# Fitting a nanobody to the strand and helix surface of an endonuclease

An exposed protein strand poses a chemical problem for a binder. Its backbone amides and carbonyls already have water as a partner, so replacing that water pays only if the new hydrogen bonds are well aligned and the surrounding side chains fit. Here such a strand lies beside helices and loops, on a surface that mixes nonpolar and charged groups.

The target is an endonuclease from Planctomycetota, possibly a single domain of it: MYYVYILQSLKTGKLYIGHTDNLARRLQEHNTGRGGKYTRQNSPWKLVYSEHRSDRSSAARREQYLKSTRGSQEKKKLAGVFV

The starting binder is a 126-residue nanobody: QVQLVESGGGLVQAGGSLRLSCAASGRTSSIYSMGWFRQAQGKEREFVATIFYSDGKTYYTNSVKGRFTISRDDATNTVYLQMNSLKPEDTAIYYCAANGIAEGSTPSGRRFKDYWGQGTQVTVSS

In silico complex, binder last:
């Protein structure tokens, strides 16, 4: 079971999109600064969206789509960011 | 369907202490974190502190580290903000916030929602 997820920084409001097989562990990793400079600079994070995918390849393709220009409006809708 | 009620605000002299409370009711099982934001007059609302239900870890904005402590009473769905060594720049309306699973989530996708209290004024005089 894989998840595609969107986080929002409690500090800056910036979004992060990722995939994982363990959503709780991954959120904890981002919030403890183990995810790199960007996630550390914007910690702490909250969940704003998640969805299930049957395999890693499907999750990775979905993540890539939501990060792309084509997926930008859907990303904003799923995260609750509307104009 | 989460209601948040803050209490404990007031006027305090610099160097003093104040304890804010936020009681959650309604769909409280959907909540995964609670915290505090504040808004000084003429400024944007800013993050102060949060506590995550899954592991109990706490996070603070830099300007309050070492002075403020967030804690949670699981039995009553209440969070507290103990504010020590208060400074005039801590003057603001303090808002309780909760993050939880939104209504209308589906098995294939979950949305999350922020819930806000009405705010409580904290004024720190010099």
């Amino acid at each position: 079971m894989y998840y595609v997820y969107i986080l929002q920084s409690l500090k800056t409001g910036k979004l992060y999109i990722g995939h994982t097989d363990n959503l709780a562990r991954r959120l904890q990793e981002h919030n403890t600064g183990r995810g790199g400079k960007y996630t550390r600079q914007n910690s702490p994070w909250k969940l704003v969206y998640s969805e299930h995918r049957s395999d890693r390849s499907s999750a990775a393709r979905r993540e890539q789509y939501l990060k792309s220009t084509r997926g930008s409006q859907e990303k904003k809708k799923l995260a609750g960011v509307f104009v | 369907q989460v209601q948040l009620v803050e209490s404990g605000g007031g006027l305090v002299q610099a160097g003093g202490s104040l304890r804010l409370s936020c009681a959650a009711s309604g769909r409280t099982s959907s909540i995964y974190s609670m915290g505090w934001f504040r808004q000084a007059q003429g400024k944007e609302r800013e993050f102060v502190a949060t506590i995550f239900y899954s592991d109990g870890k706490t996070y603070y904005t830099n300007s309050v580290k070492g002075r403020f402590t967030i804690s949670r009473d699981d039995a009553t769905n209440t969070v507290y903000l103990q504010m020590n060594s208060l400074k005039p720049e801590d003057t603001a309306i303090y808002y309780c916030a909760a993050n939880g699973i939104a209504e209308g989530s589906t098995p294939s996708g979950r949305r999350f929602k922020d819930y806000w209290g009405q705010g409580t004024q904290v004024t720190v005089s010099s």

Positions are numbered sequentially along each chain, without an antibody numbering scheme. All structures and binding effects here are predicted by computation, and none is an experimental finding.

At the start, the binder's CDR3 loop runs along the target strand spanning K46 to H52. CDR2 meets the target's helical L27 and N31, and both CDR2 and the framework reach its loop residues L10 and P44. Each design is made from the best one so far, called the template, and is compared with it.

## G to S at position 56

The binder's G56 lies in CDR2 and has no stable contact with the target. The substitution is flagged as a possible no-op for predicted affinity. Serine finds no partner either, so its hydroxyl probably just faces water. The starting design remains the template.

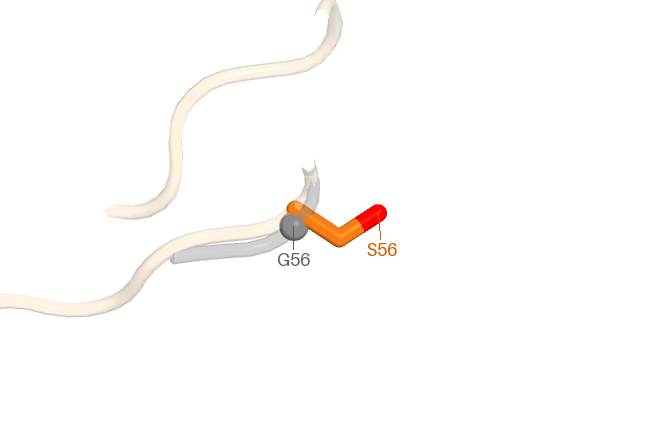
G to S at binder position 56, with the old side chain gray and the new one orange; target residues, blue in these close-ups, are too distant to appear here. Here and below, any dashes link polar atoms that lie close in one sampled model; a bond that most other predictions lack is treated as absent in the text.

## K to G at position 57

Next door in CDR2, K57 only grazes the target's Q28. In terms of predicted binding, glycine is neither a gain nor a loss. The marginal contact disappears, while the binder's framework F37 picks up the target's L10. The lysine apparently contributes little, and the template is unchanged.

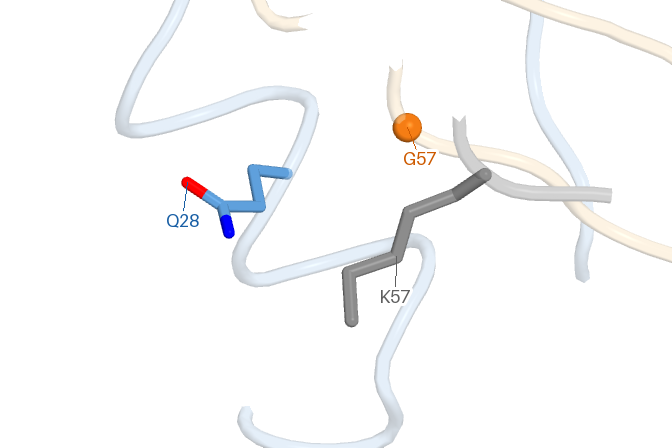
K to G at binder position 57, with the target's Q28.

## F to D at position 112

F112 in CDR3 rests against the target's L47, V48 and Y49, and forms a backbone-to-backbone hydrogen bond with V48. The change to aspartate seems to hurt predicted binding severely. No reliable pose emerges, so there are no new contacts to read. A carboxylate is costly to strip of water, and this largely nonpolar patch probably offers little in return. The template keeps F112.

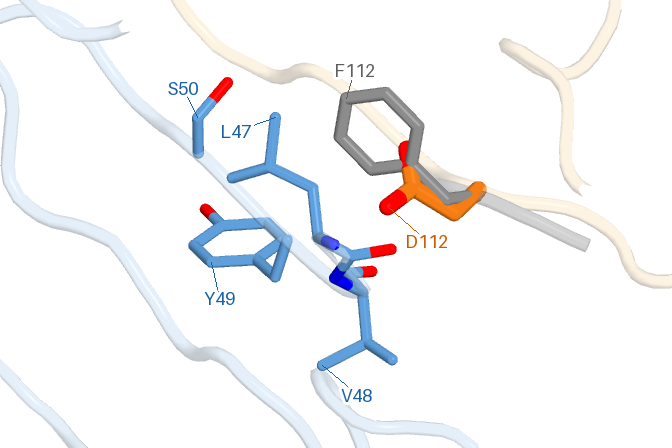
F to D at binder position 112, with the variant laid onto the earlier design's pose beside the target's L47, V48, Y49 and S50.

## F to V at position 112

Valine replaces the same ring over the target's L47 to Y49 with a small, branched hydrocarbon. The flag here is a possible loss of predicted affinity, and the design is set aside. V112 keeps the V48 hydrogen bond and the packing on L47 and V48, but misses Y49. The binder's Y32, in CDR1, also loses its hydrogen bond to the target's L47 backbone. Being nonpolar is apparently not enough without the ring's reach and shape.

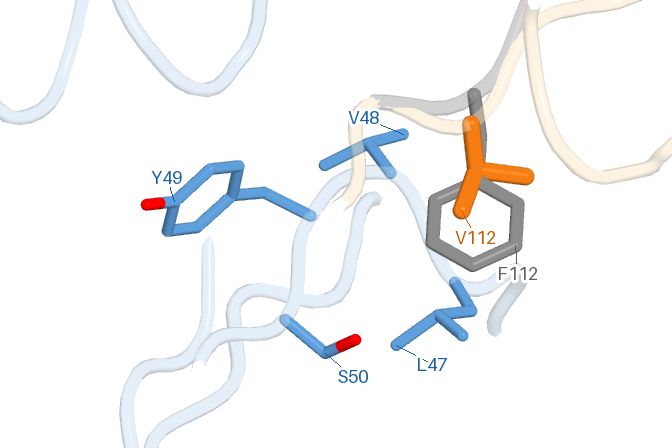
F to V at binder position 112, with the target's L47, V48, Y49 and S50.

## A to P at position 102

A102 sits in CDR3 without a steady target contact. In terms of predicted binding, proline is an improvement, and this design becomes the template.

P102 has no steady contact either, but the interface adjusts elsewhere. The binder's Y32 trades packing on the target's L47 for L27, binder F37 gains target L10, and binder T50 gains target P44. The binder's R111 loses its hydrogen bond to the target's K77 backbone. Proline restricts backbone rotation, so it may help indirectly by holding the loop in a useful shape.

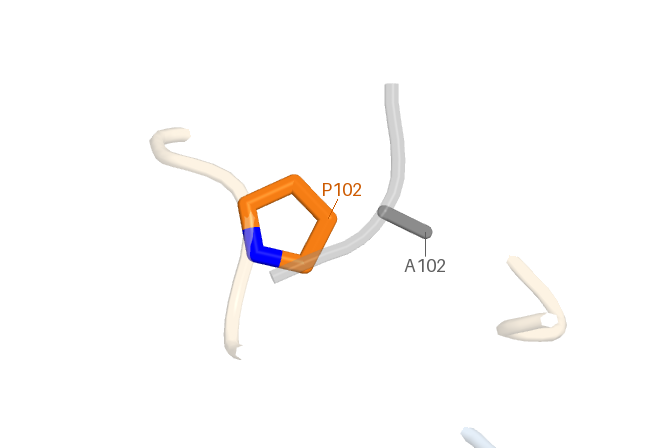
A to P at binder position 102, with the old binder laid onto the new pose and no target residue near enough to draw.

## N to L at position 99

N99, near the beginning of CDR3, lies against the target's K46. The change to leucine seems to help predicted binding, and it joins P102 in the template.

L99 packs on the target's L10 instead. Binder S108 gains a backbone hydrogen bond to target Y49, and binder R111 recovers its bond to target K77. The binder's F37 and I101 lose their packing on the target's L10 and L47, respectively. Leucine is about the size of asparagine but has no amide to dehydrate, which plausibly suits a position near target leucines.

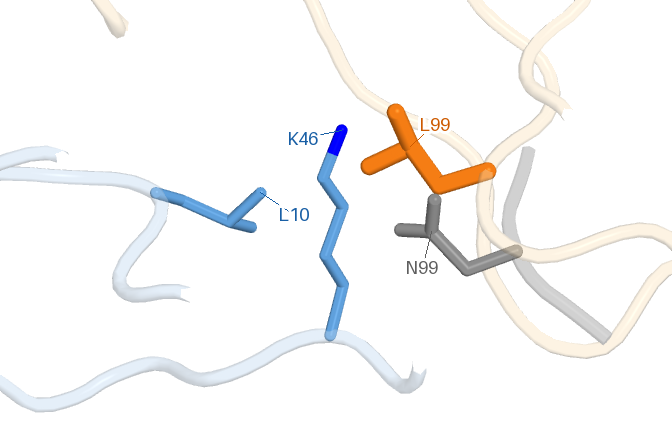
N to L at binder position 99, with the target's L10 and K46.

## D to E at position 114

D114 in CDR3 packs against the target's K46 and forms a salt bridge with it. Glutamate keeps the charge and adds one methylene. The substitution is flagged for a large loss of predicted affinity and is dropped.

E114 retains both the packing and the salt bridge, but the pose shifts. The binder's Y32 leaves the target's L27, and binder F47 and T50 both leave target P44. One reading is that the longer side chain can pair with the lysine only by displacing the binder. A preserved salt bridge does not guarantee a preserved interface.

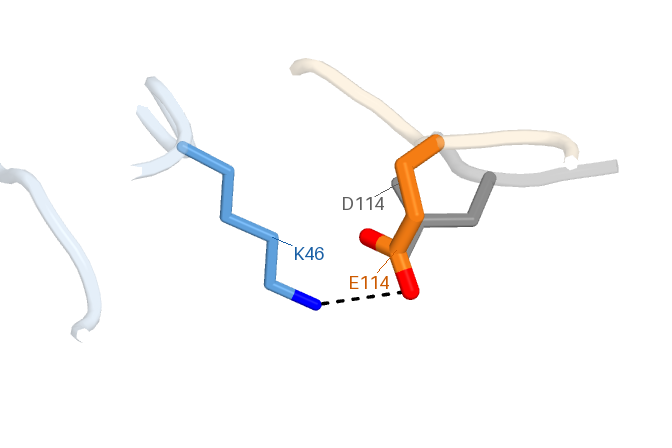
D to E at binder position 114, with the target's K46.

## D to Q at position 114

Glutamine lengthens the binder's partner for target K46 and also removes its charge. In terms of predicted binding, it is a long step backward, so D114 stays.

Q114 abandons K46 and hydrogen-bonds to the backbone of the target's K11. The pose moves again, separating binder Y32, T50 and F52 from target L27, P44 and N31, respectively. Since glutamate also fares badly, lost charge is unlikely to be the whole story, and aspartate's short reach probably matters too.

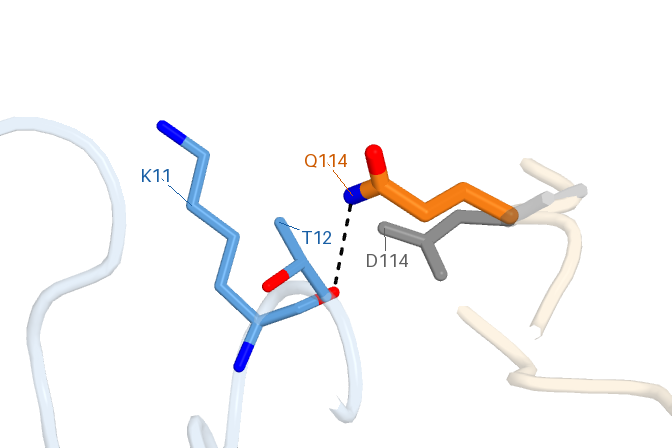
D to Q at binder position 114, with the old binder laid onto the new pose and the target's K11 and T12 drawn.

## F to L at position 112

The template's F112 still covers the target's L47, V48 and Y49 and bonds to the V48 backbone. The change to leucine seems to hurt predicted binding badly, and it is not kept. The model cannot place this binder with confidence. Leucine is closer to phenylalanine in size than valine is, so bulk alone is a poor guide. The flat aromatic face may be what this patch needs.

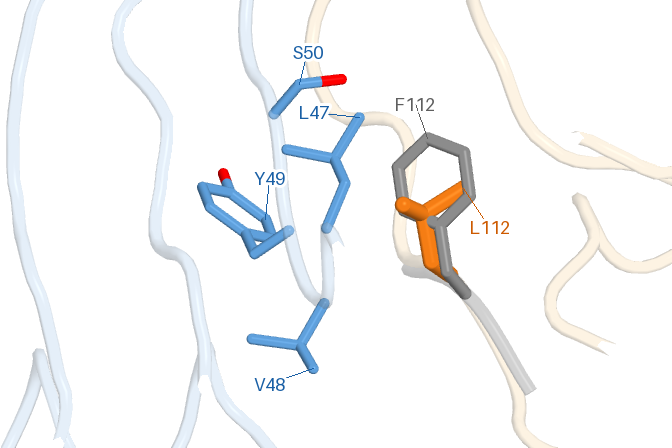
F to L at binder position 112, with the target's L47, V48, Y49 and S50.

## F to Y at position 52 and G to A at position 100

This design carries two substitutions. In the template, F52 of CDR2 packs on the target's N31 and P44, while G100 of CDR3 just brushes the target's L47. The pair is flagged as a possible gain in predicted affinity, and both enter the template.

The pose shifts, with Y52 now on the target's helical A24 and A100 making no steady contact. In the framework, binder F37 gains target L10 and P44, and binder E44 gains target K11. Binder F47 leaves target L10 and P44, and binder Y32 leaves target L27. The added hydroxyl may favor a new placement for the ring, or alanine may stiffen CDR3. Neither substitution is tested alone, so the credit cannot be divided.

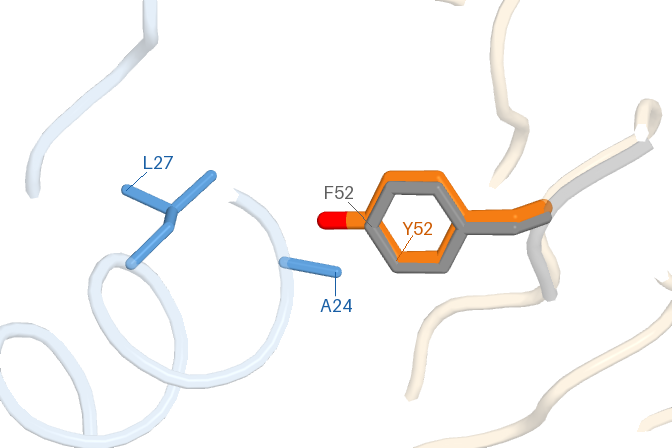
F to Y at binder position 52, with the old binder laid onto the new pose and the target's A24 and L27 drawn.

## L to D at position 99

In the new template, the binder's L99 packs on the target's L47. In terms of predicted binding, aspartate is a major step backward, and L99 is retained. No dependable pose is found. The target's K46 might look like an inviting partner, but the order of leucine, then asparagine, then aspartate suggests that this position favors a side chain that gives up water easily.

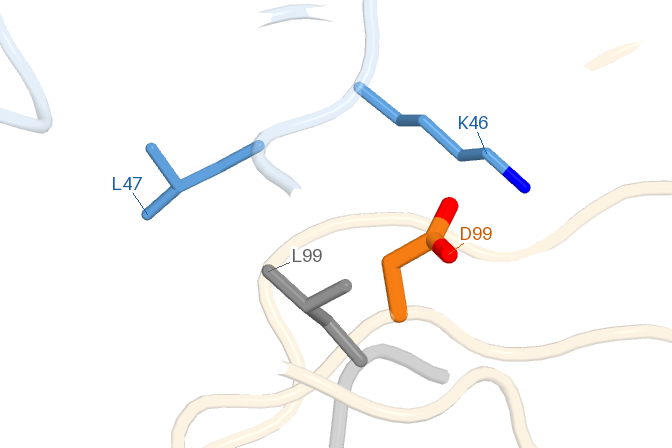
L to D at binder position 99, with the target's K46 and L47.

## R to K at position 110

R110 in CDR3 shares a backbone-to-backbone hydrogen bond with the target's S50. The change to lysine seems to do nothing to predicted binding, and the template keeps arginine. K110 makes the same bond, as is reasonable for an interaction between main-chain atoms. Both residues are long and positive, so this design says little about other side chains.

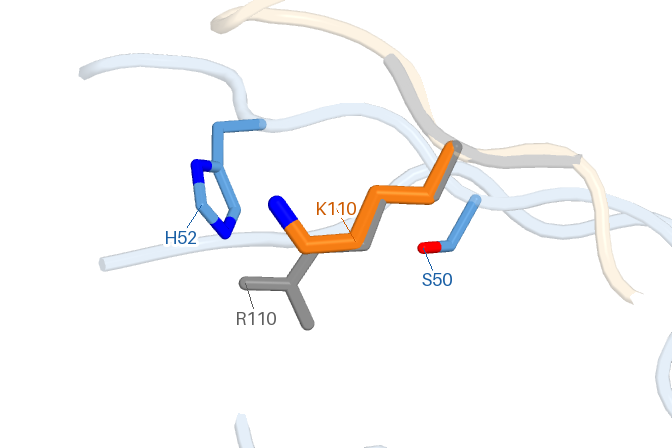
R to K at binder position 110, with the target's S50 and H52.

## F to V at position 112 in the updated template

The binder's F112 now spans the target's L47, V48, Y49 and S50, with its V48 hydrogen bond intact. Valine in this setting is flagged for a large drop in predicted affinity and is not adopted.

V112 holds L47, V48 and the hydrogen bond, but loses Y49 and S50. The binder slips to a different pose, where its Y32 regains the target's L27 and L47 backbone and its F47 regains target L10. Meanwhile binder F37, E44 and F47 lose target P44, K11 and N31, respectively. The penalty is greater than before, perhaps because this template relies on the ring over a longer stretch of strand.

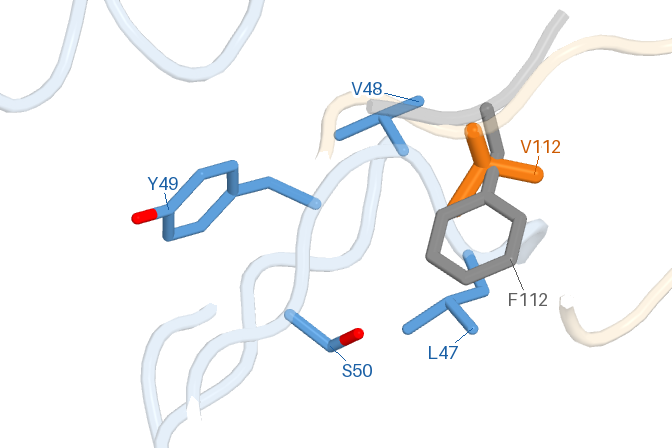
F to V at binder position 112, with the target's L47, V48, Y49 and S50.

## Y to W at position 59

Y59 in CDR2 lies across the target's helical A24, R25 and Q28. In terms of predicted binding, tryptophan is a step backward, so tyrosine stays. W59 keeps R25 and Q28 but loses A24. The larger ring system probably cannot settle against the helix in the same way.

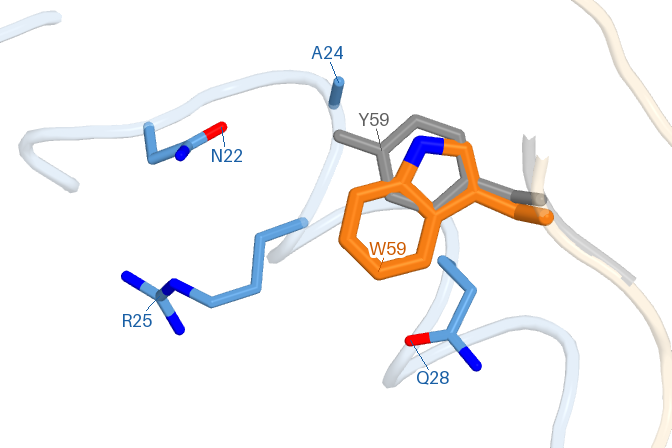
Y to W at binder position 59, with the target's N22, A24, R25 and Q28.

## G to V at position 109

G109 in CDR3 makes only glancing contact with the target's Y49, S50 and E51. The change to valine seems to hurt predicted binding greatly, and the template is unchanged. V109 packs on Y49, so the contacts do not explain the loss. Valine branches at its beta carbon, and may restrict the backbone just where neighboring R110 pairs with the target strand.

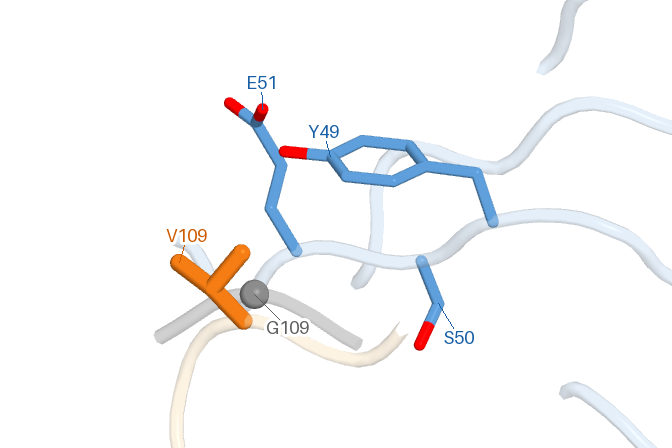
G to V at binder position 109, with the target's Y49, S50 and E51.

## P to R at position 107 and D to R at position 114

Of these two CDR3 residues, P107 has no lasting target contact, whereas D114 packs on the target's K46 and forms the salt bridge. The pair is flagged for a severe loss of predicted affinity, and neither substitution is kept.

The design has no trustworthy pose. Arginine at 114 would put a long, positive side chain near a lysine, a plausible penalty given the other results there. Removing proline could also loosen the loop, however, and the two effects cannot be separated.

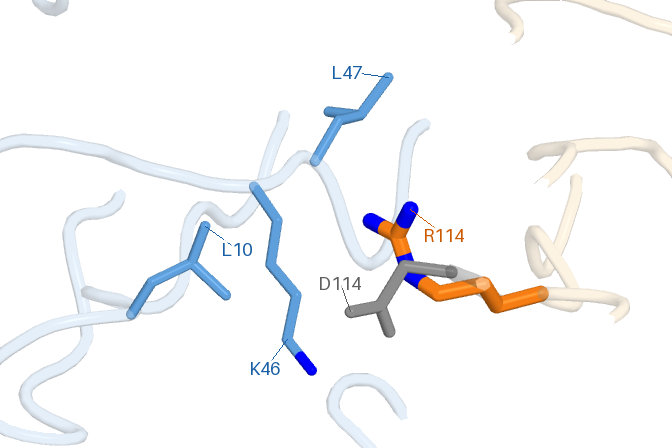
D to R at binder position 114, with the target's L10, K46 and L47.

## Y to I at position 59

Isoleucine replaces the binder ring that covers the target's A24, R25 and Q28. In terms of predicted binding, it falls far behind the template and is set aside. I59 touches A24 and Q28 but loses R25. Aromatic faces pack well against arginine, which may explain why tryptophan costs less, while only tyrosine reaches all three residues.

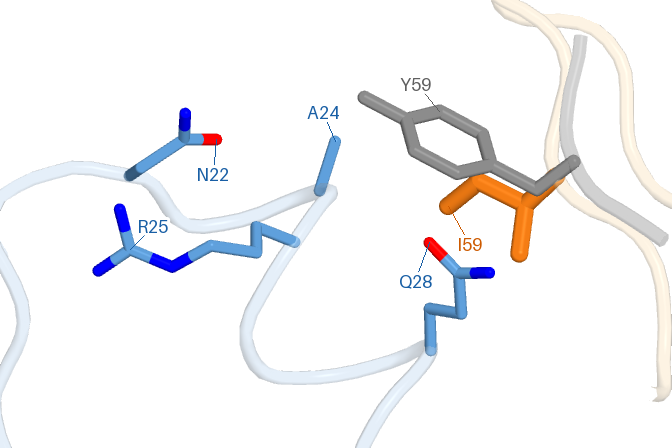
Y to I at binder position 59, with the target's N22, A24, R25 and Q28.

## G to H at position 109

Histidine puts a ring where the binder's G109 skims the target's Y49, S50 and E51. The change seems to make little difference to predicted binding, and glycine remains. H109 packs on Y49, just as valine does. There is evidently room for a side chain, which supports the inference that valine's trouble is its branching next to the backbone.

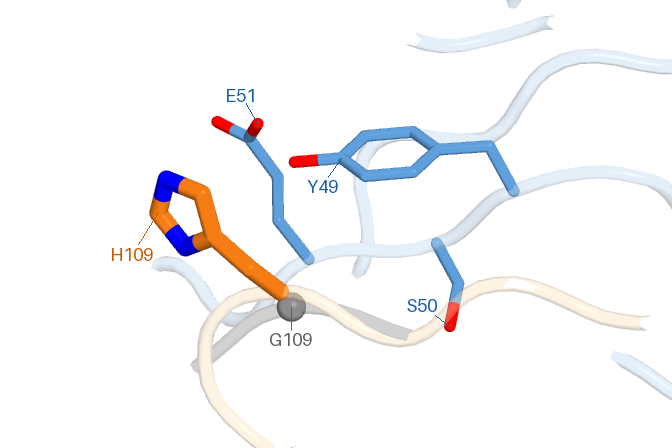
G to H at binder position 109, with the target's Y49, S50 and E51.

## What this target wants from a binder

The best design carries A to P at position 102, N to L at position 99, F to Y at position 52 and G to A at position 100. It is predicted to bind far better than the start, with a confidently modelled interface.

Its sequence is: QVQLVESGGGLVQAGGSLRLSCAASGRTSSIYSMGWFRQAQGKEREFVATIYYSDGKTYYTNSVKGRFTISRDDATNTVYLQMNSLKPEDTAIYYCAALAIPEGSTPSGRRFKDYWGQGTQVTVSS

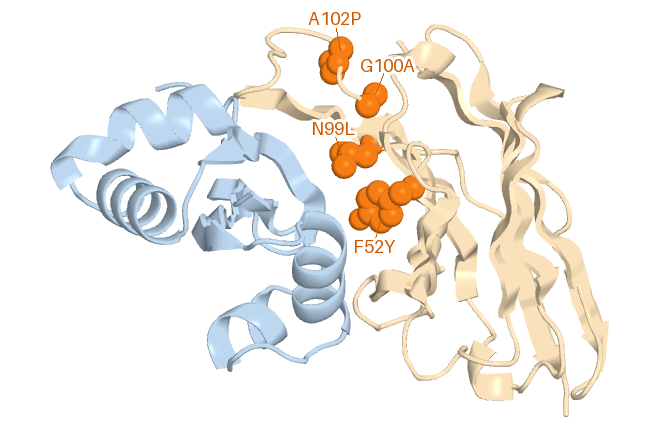
The whole final complex, with the target pale blue, the binder pale orange and the side chains that differ from the start shown as orange spheres.

The predictions favor a CDR3 whose backbone pairs with the target's V48 and S50 through binder positions 112 and 110. They favor phenylalanine at 112 across the strand, short and acidic D114 against the target's K46, and nonpolar L99 on the target's L47. Proline at 102 seems to support this arrangement indirectly. On the target's helix, they favor tyrosine at binder position 59 over A24, R25 and Q28, with Y52 on A24 supported only in combination with A100.

The framework supplies further contacts that no substitution tests directly. Binder F37 and W116 meet target L10, binder F47 covers target N31 and T32, and binder N62 hydrogen-bonds to target R34. The binder's K65 also sits near that arginine, a possible source of repulsion.

The modelled results argue against aspartate at binder position 99 or 112, aliphatic replacements at 112 or 59, tryptophan at 59, longer side chains at 114 and valine at 109. Positions 56, 57 and 110 tolerate the substitutions tried, as 109 does histidine, but without a predicted gain.